# Shaping a nanobody around an exposed phenylalanine

This site on phosphinothricin acetyltransferase posed a mixed chemical problem: a binder had to cover an aromatic ring and nearby hydrophobic side chains while satisfying the polar loop around that ring.

Target sequence: MLSFRPALRTDFERITTIYNQAIQHGNITADLVPETPQQRMVALEEHLDNFHYPLLVLVDDHEVIGYGYLSTYNIRPGYQQTAEVSYYLDMAYRGQGLGTKILRRLLAIAQDQGFDNLVATTFSVNTASNHLLLKHGFTLWGELPNIARNQHGDLLSQQLYGLYLK

Starting nanobody: QVQLQESGGGLVQAGGSLRLSCAASGSSSSPRNMGWYRQAPGKEREFVAGIYGASLIMYADSVKGRFTISRDNDTVYLQMNSLKPEDTAVYYCAAAPPGQYVKRGGSNYWGQGTQVTVSS

Structure prediction before any mutation:
């Protein structure tokens, strides 16, 4: 049975396992070294106990299989109508439309919060995430060419996708 | 600026019911997201139930099927049925900052808490 809820601190064993899969993939995140659950918890601590910028987990029969969150795009007050969306899925559960479920839940919360728009940052080579965003009405708003390297030294271009909610 | 006032806590026998209320005041805009957390002695505060906007509802796994959250404007309710001793905790109302222009990085406003004690 699939369900969404805010993350608990005890979820960080699974959240970190999922994030470390993205690190090991090499084309999803700019973090290059696998993390501990404590490190991942510190990175996301502002989202714990936060209804405005929540961190949600997708749970299947008591197992966390994915997560996602809303962030401030920028702390300066003029940007507060814009949020960033981030999401991750355990690779064993790919190909079942579950990334869609995570993204749609975050979109619903962002809409109900009254944000004017969302942004998502990906690498251009992360075609699965890019297709998911385009499918849900995001469009490419910008690209930073060759801004990062993966653990193999390959150059990665960053893409900024945007979605107007109003 | 936003004040949250809980009521409805108390002592109840296992299997019993309680209804918590939380009224939000002190702002011209209603908080869009509201809900409940709880903290048992010696434990960290944990999410119980939340309403996001008009109708999106989420529950902690430990209370699903027994607790029901609902909302009427600036007041959020938690109907707690089939209470167990492990539900004993201080229950805190929480709300997102009202309006689009958020201060404090979006951190929740919190009520003072109301004690719920479930005896065996």
């Amino acid at each position: 049975m699939l369900s969404f809820r805010p993350a608990l601190r005890t979820d960080f064993e699974r959240i970190t396992t999922i994030y470390n899969q993205a690190i090991q993939h090499g084309n999803i995140t700019a973090d290059l070294v696998p993390e501990t659950p404590q490190q991942r918890m510190v990175a996301l601590e502002e989202h714990l106990d936060n209804f405005h910028y929540p961190l949600l987990v997708l749970v299947d029969d008591h197992e966390v299989i994915g997560y996602g969150y809303l962030s401030t795009y920028n702390i300066r007050p003029g940007y507060q109508q814009t949020a960033e969306v981030s999401y991750y899925l355990d690779m064993a559960y790919r190909g079942q439309g579950l990334g869609t479920k995570i993204l749609r839940r975050l979109l619903a919360i962002a809409q109900d919060q009254g944000f004017d728009n969302l942004v998502a940052t990906t690498f251009s080579v992360n075609t699965a995430s890019n297709h998911l965003l385009l499918k849900h009405g995001f469009t490419l708003w910008g690209e930073l060419p060759n801004i990062a390297r993966n653990q193999h030294g390959d150059l990665l271009s960053q893409q900024l996708y945007g979605l107007y909610l109003k | 600026q936003v004040q949250l006032q809980e009521s409805g806590g108390g002592l109840v026998q296992a299997g019993g019911s309680l209804r918590l209320s939380c009224a939000a005041s002190g702002s011209s805009s209603s908080p869009r997201n509201m809900g409940w957390y709880r903290q048992a002695p010696g434990k960290e505060r944990e999410f119980v139930a939340g309403i996001y906007g008009a109708s999106l509802i989420m529950y902690a796994d430990s209370v699903k099927g027994r607790f029901t959250i609902s909302r009427d404007n600036d007041t959020v309710y938690l109907q707690m049925n089939s209470l167990k001793p492990e539900d004993t905790a201080v229950y805190y109302c929480a709300a997102a900052p009202p309006g689009q222009y958020v201060k404090r990085g979006g951190s929740n406003y919190w009520g003072q808490g109301t004690q719920v004690t479930v005896s065996s």

All structures and binding effects here were computed rather than measured. Numbering is sequential along each chain, not an antibody scheme.

Initially, binder Asn33, Tyr37, Phe47, Tyr52, Ala94, Ala96 and Asn108 surrounded target Phe51. Each trial modified the template, meaning the best design so far, and was compared with it.

## 1. R32L, Y101L and G105L

These substitutions greatly reduced predicted affinity. Binder Arg32 had hydrogen-bonded to the backbone of target Asp112 and Gln113, which leucine's side chain cannot do. Binder Tyr101 had rested against target Gln80, and binder Gly105 had grazed the target. No reliable pose emerged to distinguish the three effects.

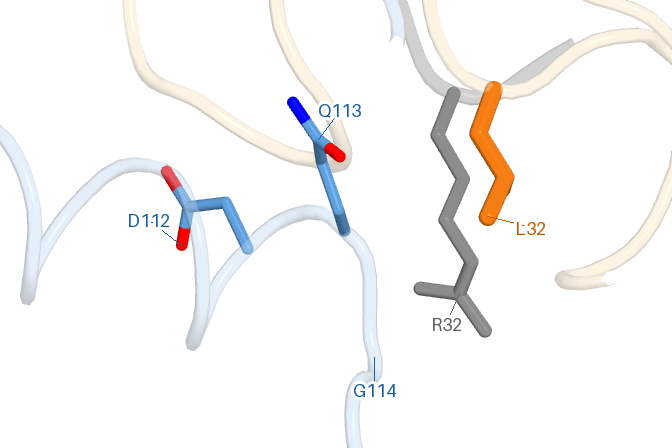
R32L beside target Asp112, Gln113 and Gly114, with the old side chain gray, the new one orange and target residues blue. Only one of the repeated predictions is pictured each time, with dashes for its possible hydrogen bonds; the text goes by what most predictions agree on, which may be fewer bonds.

## 2. G35L and G53P

In silico, G35L with G53P lowered affinity sharply and left the binding geometry uncertain. The glycines had lightly touched target Phe51 and Asp112, respectively. Leucine may have crowded the ring, or proline may have distorted CDR2.

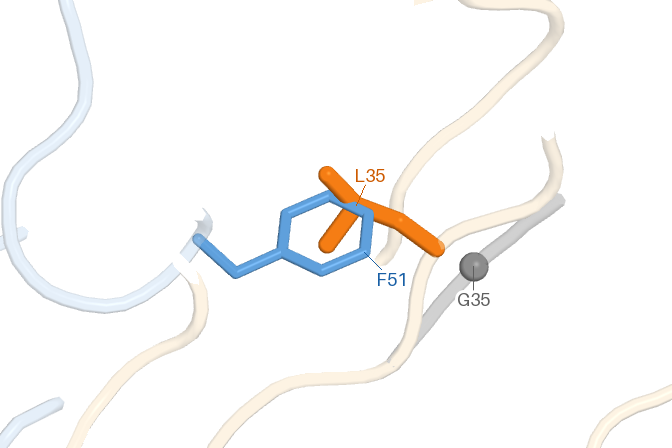
G35L near target Phe51, with the variant laid onto the earlier design's pose.

## 3. R32K and S107Q

The modelled grip of this variant tightened, and it became the template. Binder Lys32 still lay against target Gln113 but lacked arginine's hydrogen bonds. Binder Gln107 brushed target Glu46 as well as Asn50, and binder Gln100 gained contact with target Gln81. These shifts did not clearly explain the gain.

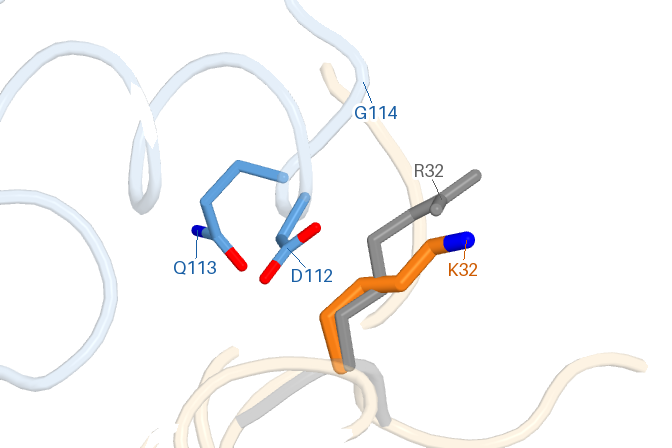
R32K beside target Asp112, Gln113 and Gly114.

## 4. N33R and N108L

The computed binding outlook for this pair was strongly negative. Both asparagines had hydrogen-bonded to the backbone of target Phe51, with further bonds from binder Asn33 to target Gln113 and binder Asn108 to the target Asp49 backbone. Lost bonds or arginine's bulk may explain why no dependable complex was found.

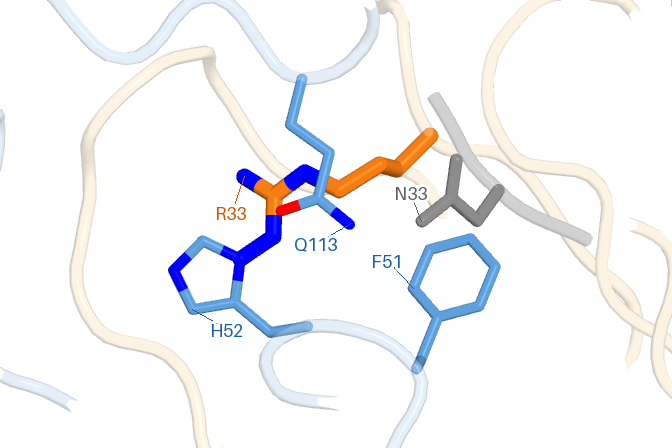
N33R beside target Phe51, His52 and Gln113.

## 5. K32R and Q100G

These changes seemed to hurt predicted binding. Binder Arg32 regained a hydrogen bond to the target Gln113 backbone, but removing binder Gln100 cost a bond to that same backbone and packing against target Gln81 and Gly114. The salt bridge from binder Glu44 to target Arg9 also disappeared.

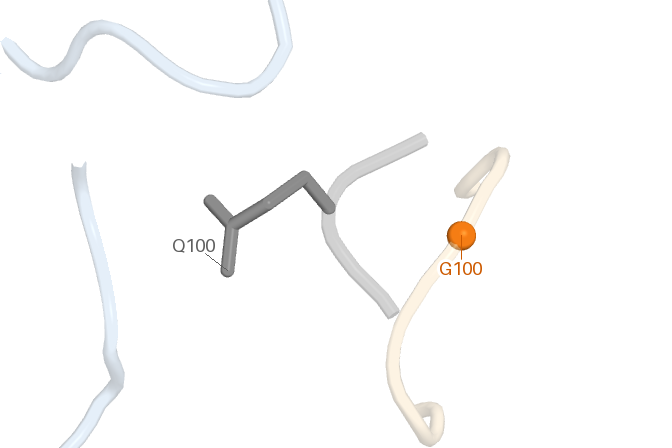
Q100G, with the old binder laid onto the new pose and no target residue close enough to draw.

## 6. A95S, G99H and N108R

Once these substitutions were made, the modelled interaction was severely undermined, with no trustworthy pose. Binder Ala95 and Gly99 had only skimmed the target, whereas binder Asn108 had bonded to its loop backbone. Losing that short amide was a plausible, unisolated cause.

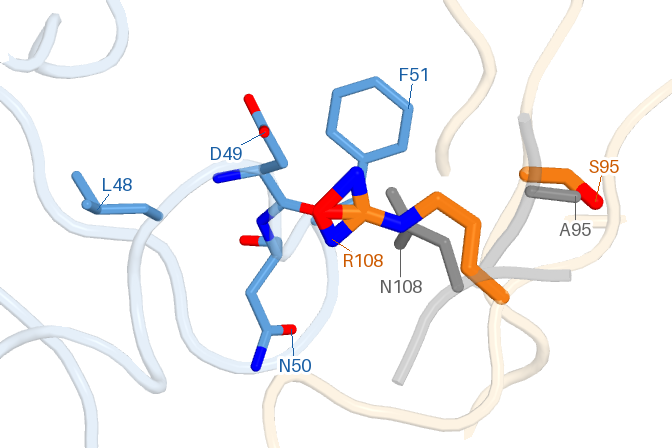
N108R and A95S near target Leu48, Asp49, Asn50 and Phe51.

## 7. G50S, Y52H and G106L

This combination reduced expected affinity steeply, and the binder could not be placed reliably. Binder Tyr52 had packed against target Phe51, with binder Gly50 just touching it, so the replacements may have made the ring's surroundings too polar. Leucine at binder position 106 may also have crowded target Asn50, His52 and Tyr53.

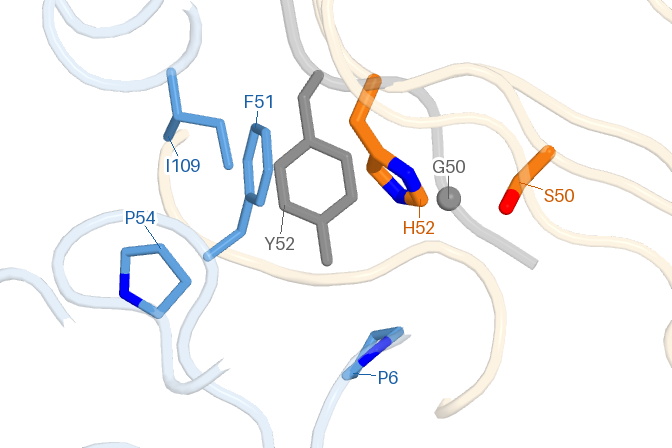
Y52H and G50S near target Pro6, Phe51, Pro54 and Ile109.

## 8. G50L and P97K

In silico, this pair lowered affinity drastically, yielding no convincing complex. Binder Gly50 and Pro97 had grazed target Phe51 and His52, respectively. A second setback involving position 50 suggested little room there, although neither trial changed it alone.

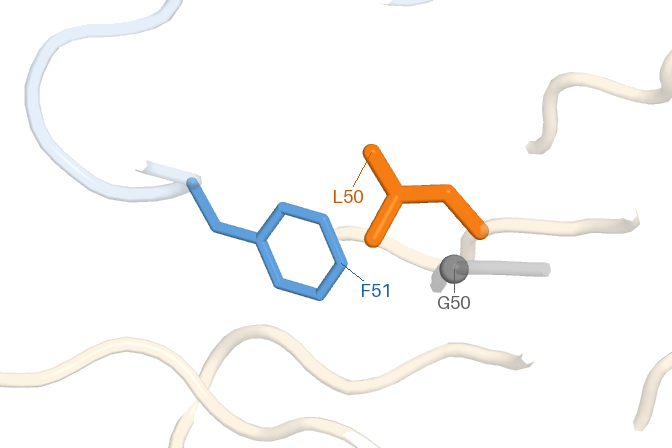
G50L beside target Phe51.

## 9. N33V, Y52F and G105D

The predicted grip tightened, and all three substitutions entered the template. Binder Val33 gave up asparagine's hydrogen bonds but stayed against target Phe51. Binder Phe52 reached target Pro6 and Pro54 as well as Phe51, while binder Asp105 retained glycine's backbone hydrogen bond to target Asn50. A more hydrophobic enclosure for the ring may have outweighed the lost bonds.

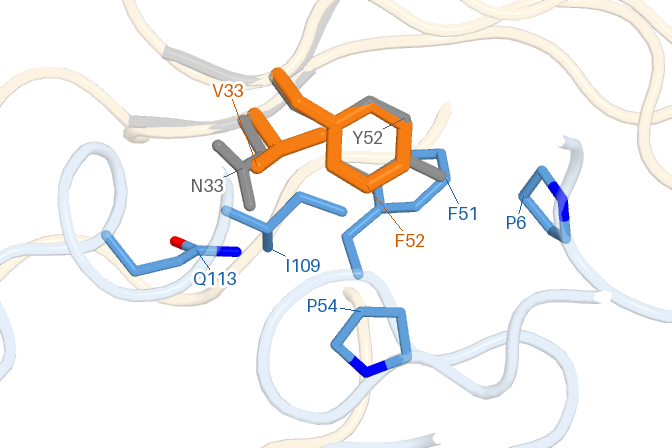
Y52F and N33V among target Pro6, Phe51, Pro54, Ile109 and Gln113.

## 10. L56M and D105A

The computed binding outlook was about neutral, so the template stayed. Binder Met56 added target Ala108 to leucine's contacts with target Arg105 and Ile109. Binder Ala105 kept the backbone bond to target Asn50, suggesting that aspartate's charge was dispensable.

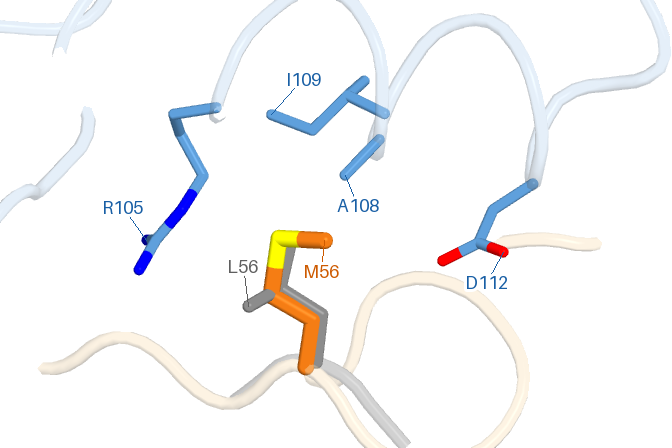
L56M beside target Arg105, Ala108, Ile109 and Asp112.

## 11. M34S and G35P

These changes seemed to hurt predicted binding badly, leaving the pose unresolved. Both original residues had only brushed target Phe51. Methionine here usually fills the nanobody core, and proline disrupts strands, so the damage may have been structural.

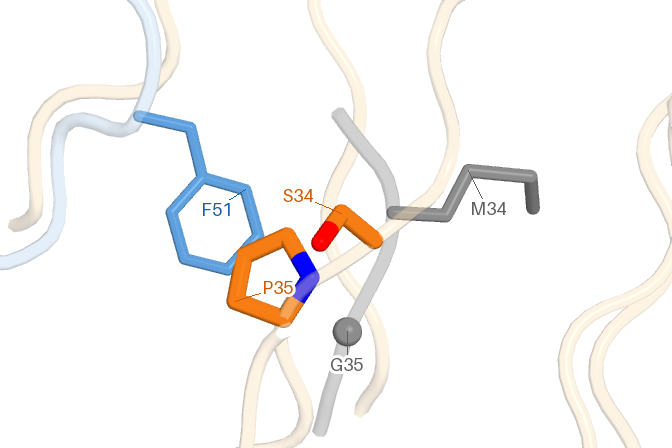
G35P and M34S near target Phe51, with the variant laid onto the earlier design's pose.

## 12. S55G and L56I

Once S55G and L56I were made, the modelled interaction was strengthened, and both were carried forward. Binder position 56 exchanged contact with target Arg105 for Ala108 while keeping Ile109. Isoleucine may have fitted this helix better, or glycine may have relaxed CDR2, although binder position 55 made no steady contact before or after.

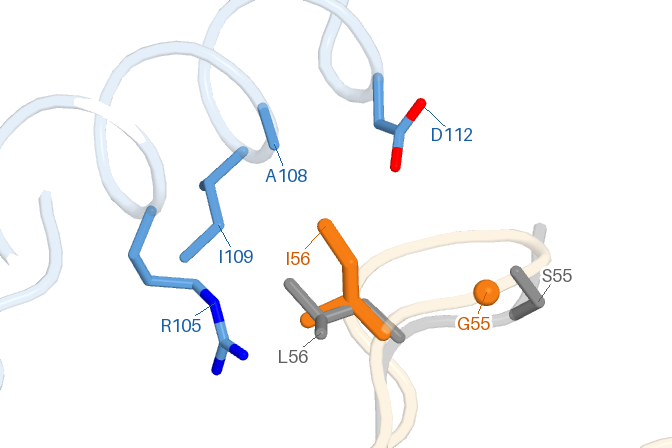
L56I and S55G near target Arg105, Ala108, Ile109 and Asp112.

## 13. I56L and A94G

These substitutions greatly reduced predicted affinity. Binder Leu56 touched target Arg105 instead of Ala108 and Ile109. Without its methyl group, binder position 94 scarcely reached target Phe51, and binder Phe52 lost target Pro6. Both hydrophobic patches thus appeared less well covered.

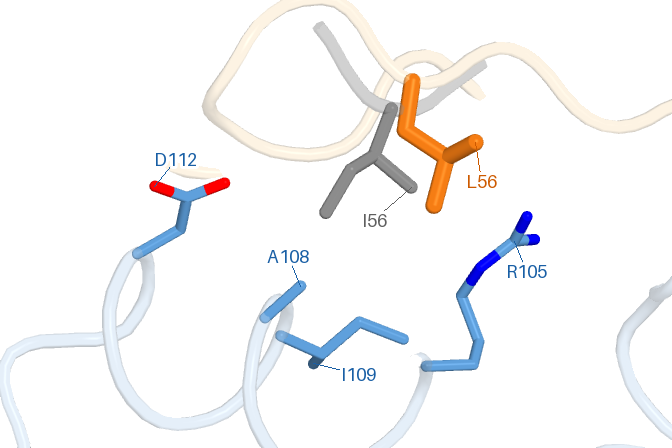
I56L beside target Arg105, Ala108, Ile109 and Asp112.

## 14. K32Y, V102G and D105G

In silico, this trio lowered affinity sharply. Binder Tyr32 packed against target Asp112 and Gln113, which lysine had only grazed. However, binder Gly102 lost valine's contact with target His52 and its backbone bond to target Gln80. The bond to target Asn50 moved from binder position 105 to 106, and binder Phe52 and Ile56 lost contacts. The added glycines may have made CDR3 too flexible.

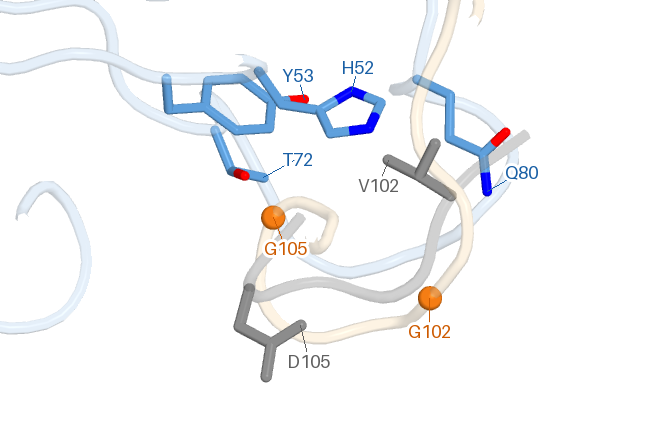
D105G and V102G near target His52, Tyr53, Thr72 and Gln80.

## 15. A95V and G106D

The modelled grip loosened greatly. Both positions touched the target only lightly before and after, but binder Asp105 lost its backbone bond to target Asn50, and binder Val102 switched its backbone bond from target Gln80 to Tyr53. CDR3 had probably shifted, at a cost that new packing elsewhere did not repay.

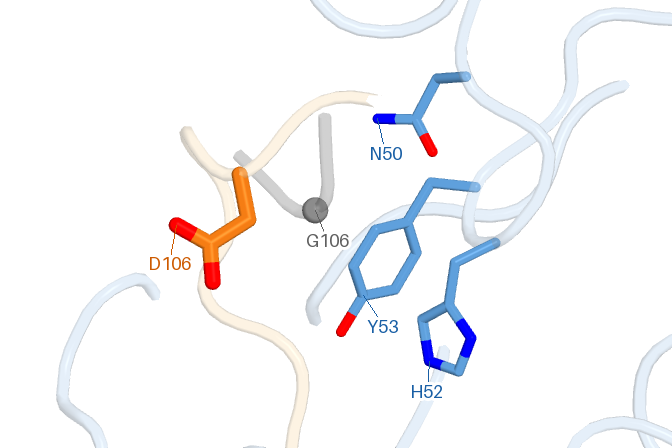
G106D near target Asn50, His52 and Tyr53.

## What this target wants from a binder

The best design came from trial 12 and was predicted to bind far better than the start. It carried R32K, N33V, Y52F, S55G, L56I, G105D and S107Q.

Final sequence: QVQLQESGGGLVQAGGSLRLSCAASGSSSSPKVMGWYRQAPGKEREFVAGIFGAGIIMYADSVKGRFTISRDNDTVYLQMNSLKPEDTAVYYCAAAPPGQYVKRDGQNYWGQGTQVTVSS

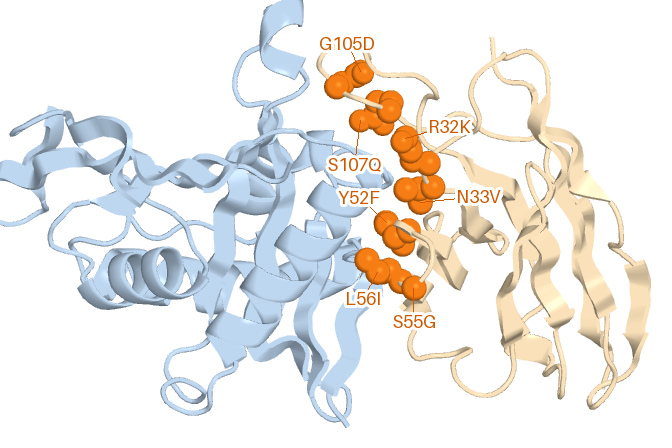
The final complex, with the target pale blue, the binder pale orange and side chains differing from the start as orange spheres.

The predictions favored a close, largely hydrophobic enclosure for target Phe51, built from binder aromatics at 37, 47 and 52, valine at 33, and alanines at 94 and 96. Nonpolar binder side chains extended the interface: Ile56 on target Ala108 and Ile109, Met58 around target Pro6, and Val102 on target His52.

The favored design also kept polar anchors. Binder Asn108 and the backbone of binder positions 102 and 105 supplied hydrogen bonds, while binder Arg45 and Asp61, never varied, formed salt bridges with target Asp49 and Arg5.

The predictions disfavored variants that replaced binder glycines 35, 50 or 106, removed binder Asn108, or trimmed binder Ala94 or Val102 to glycine. Because substitutions always came in groups, each of these preferences remained an inference.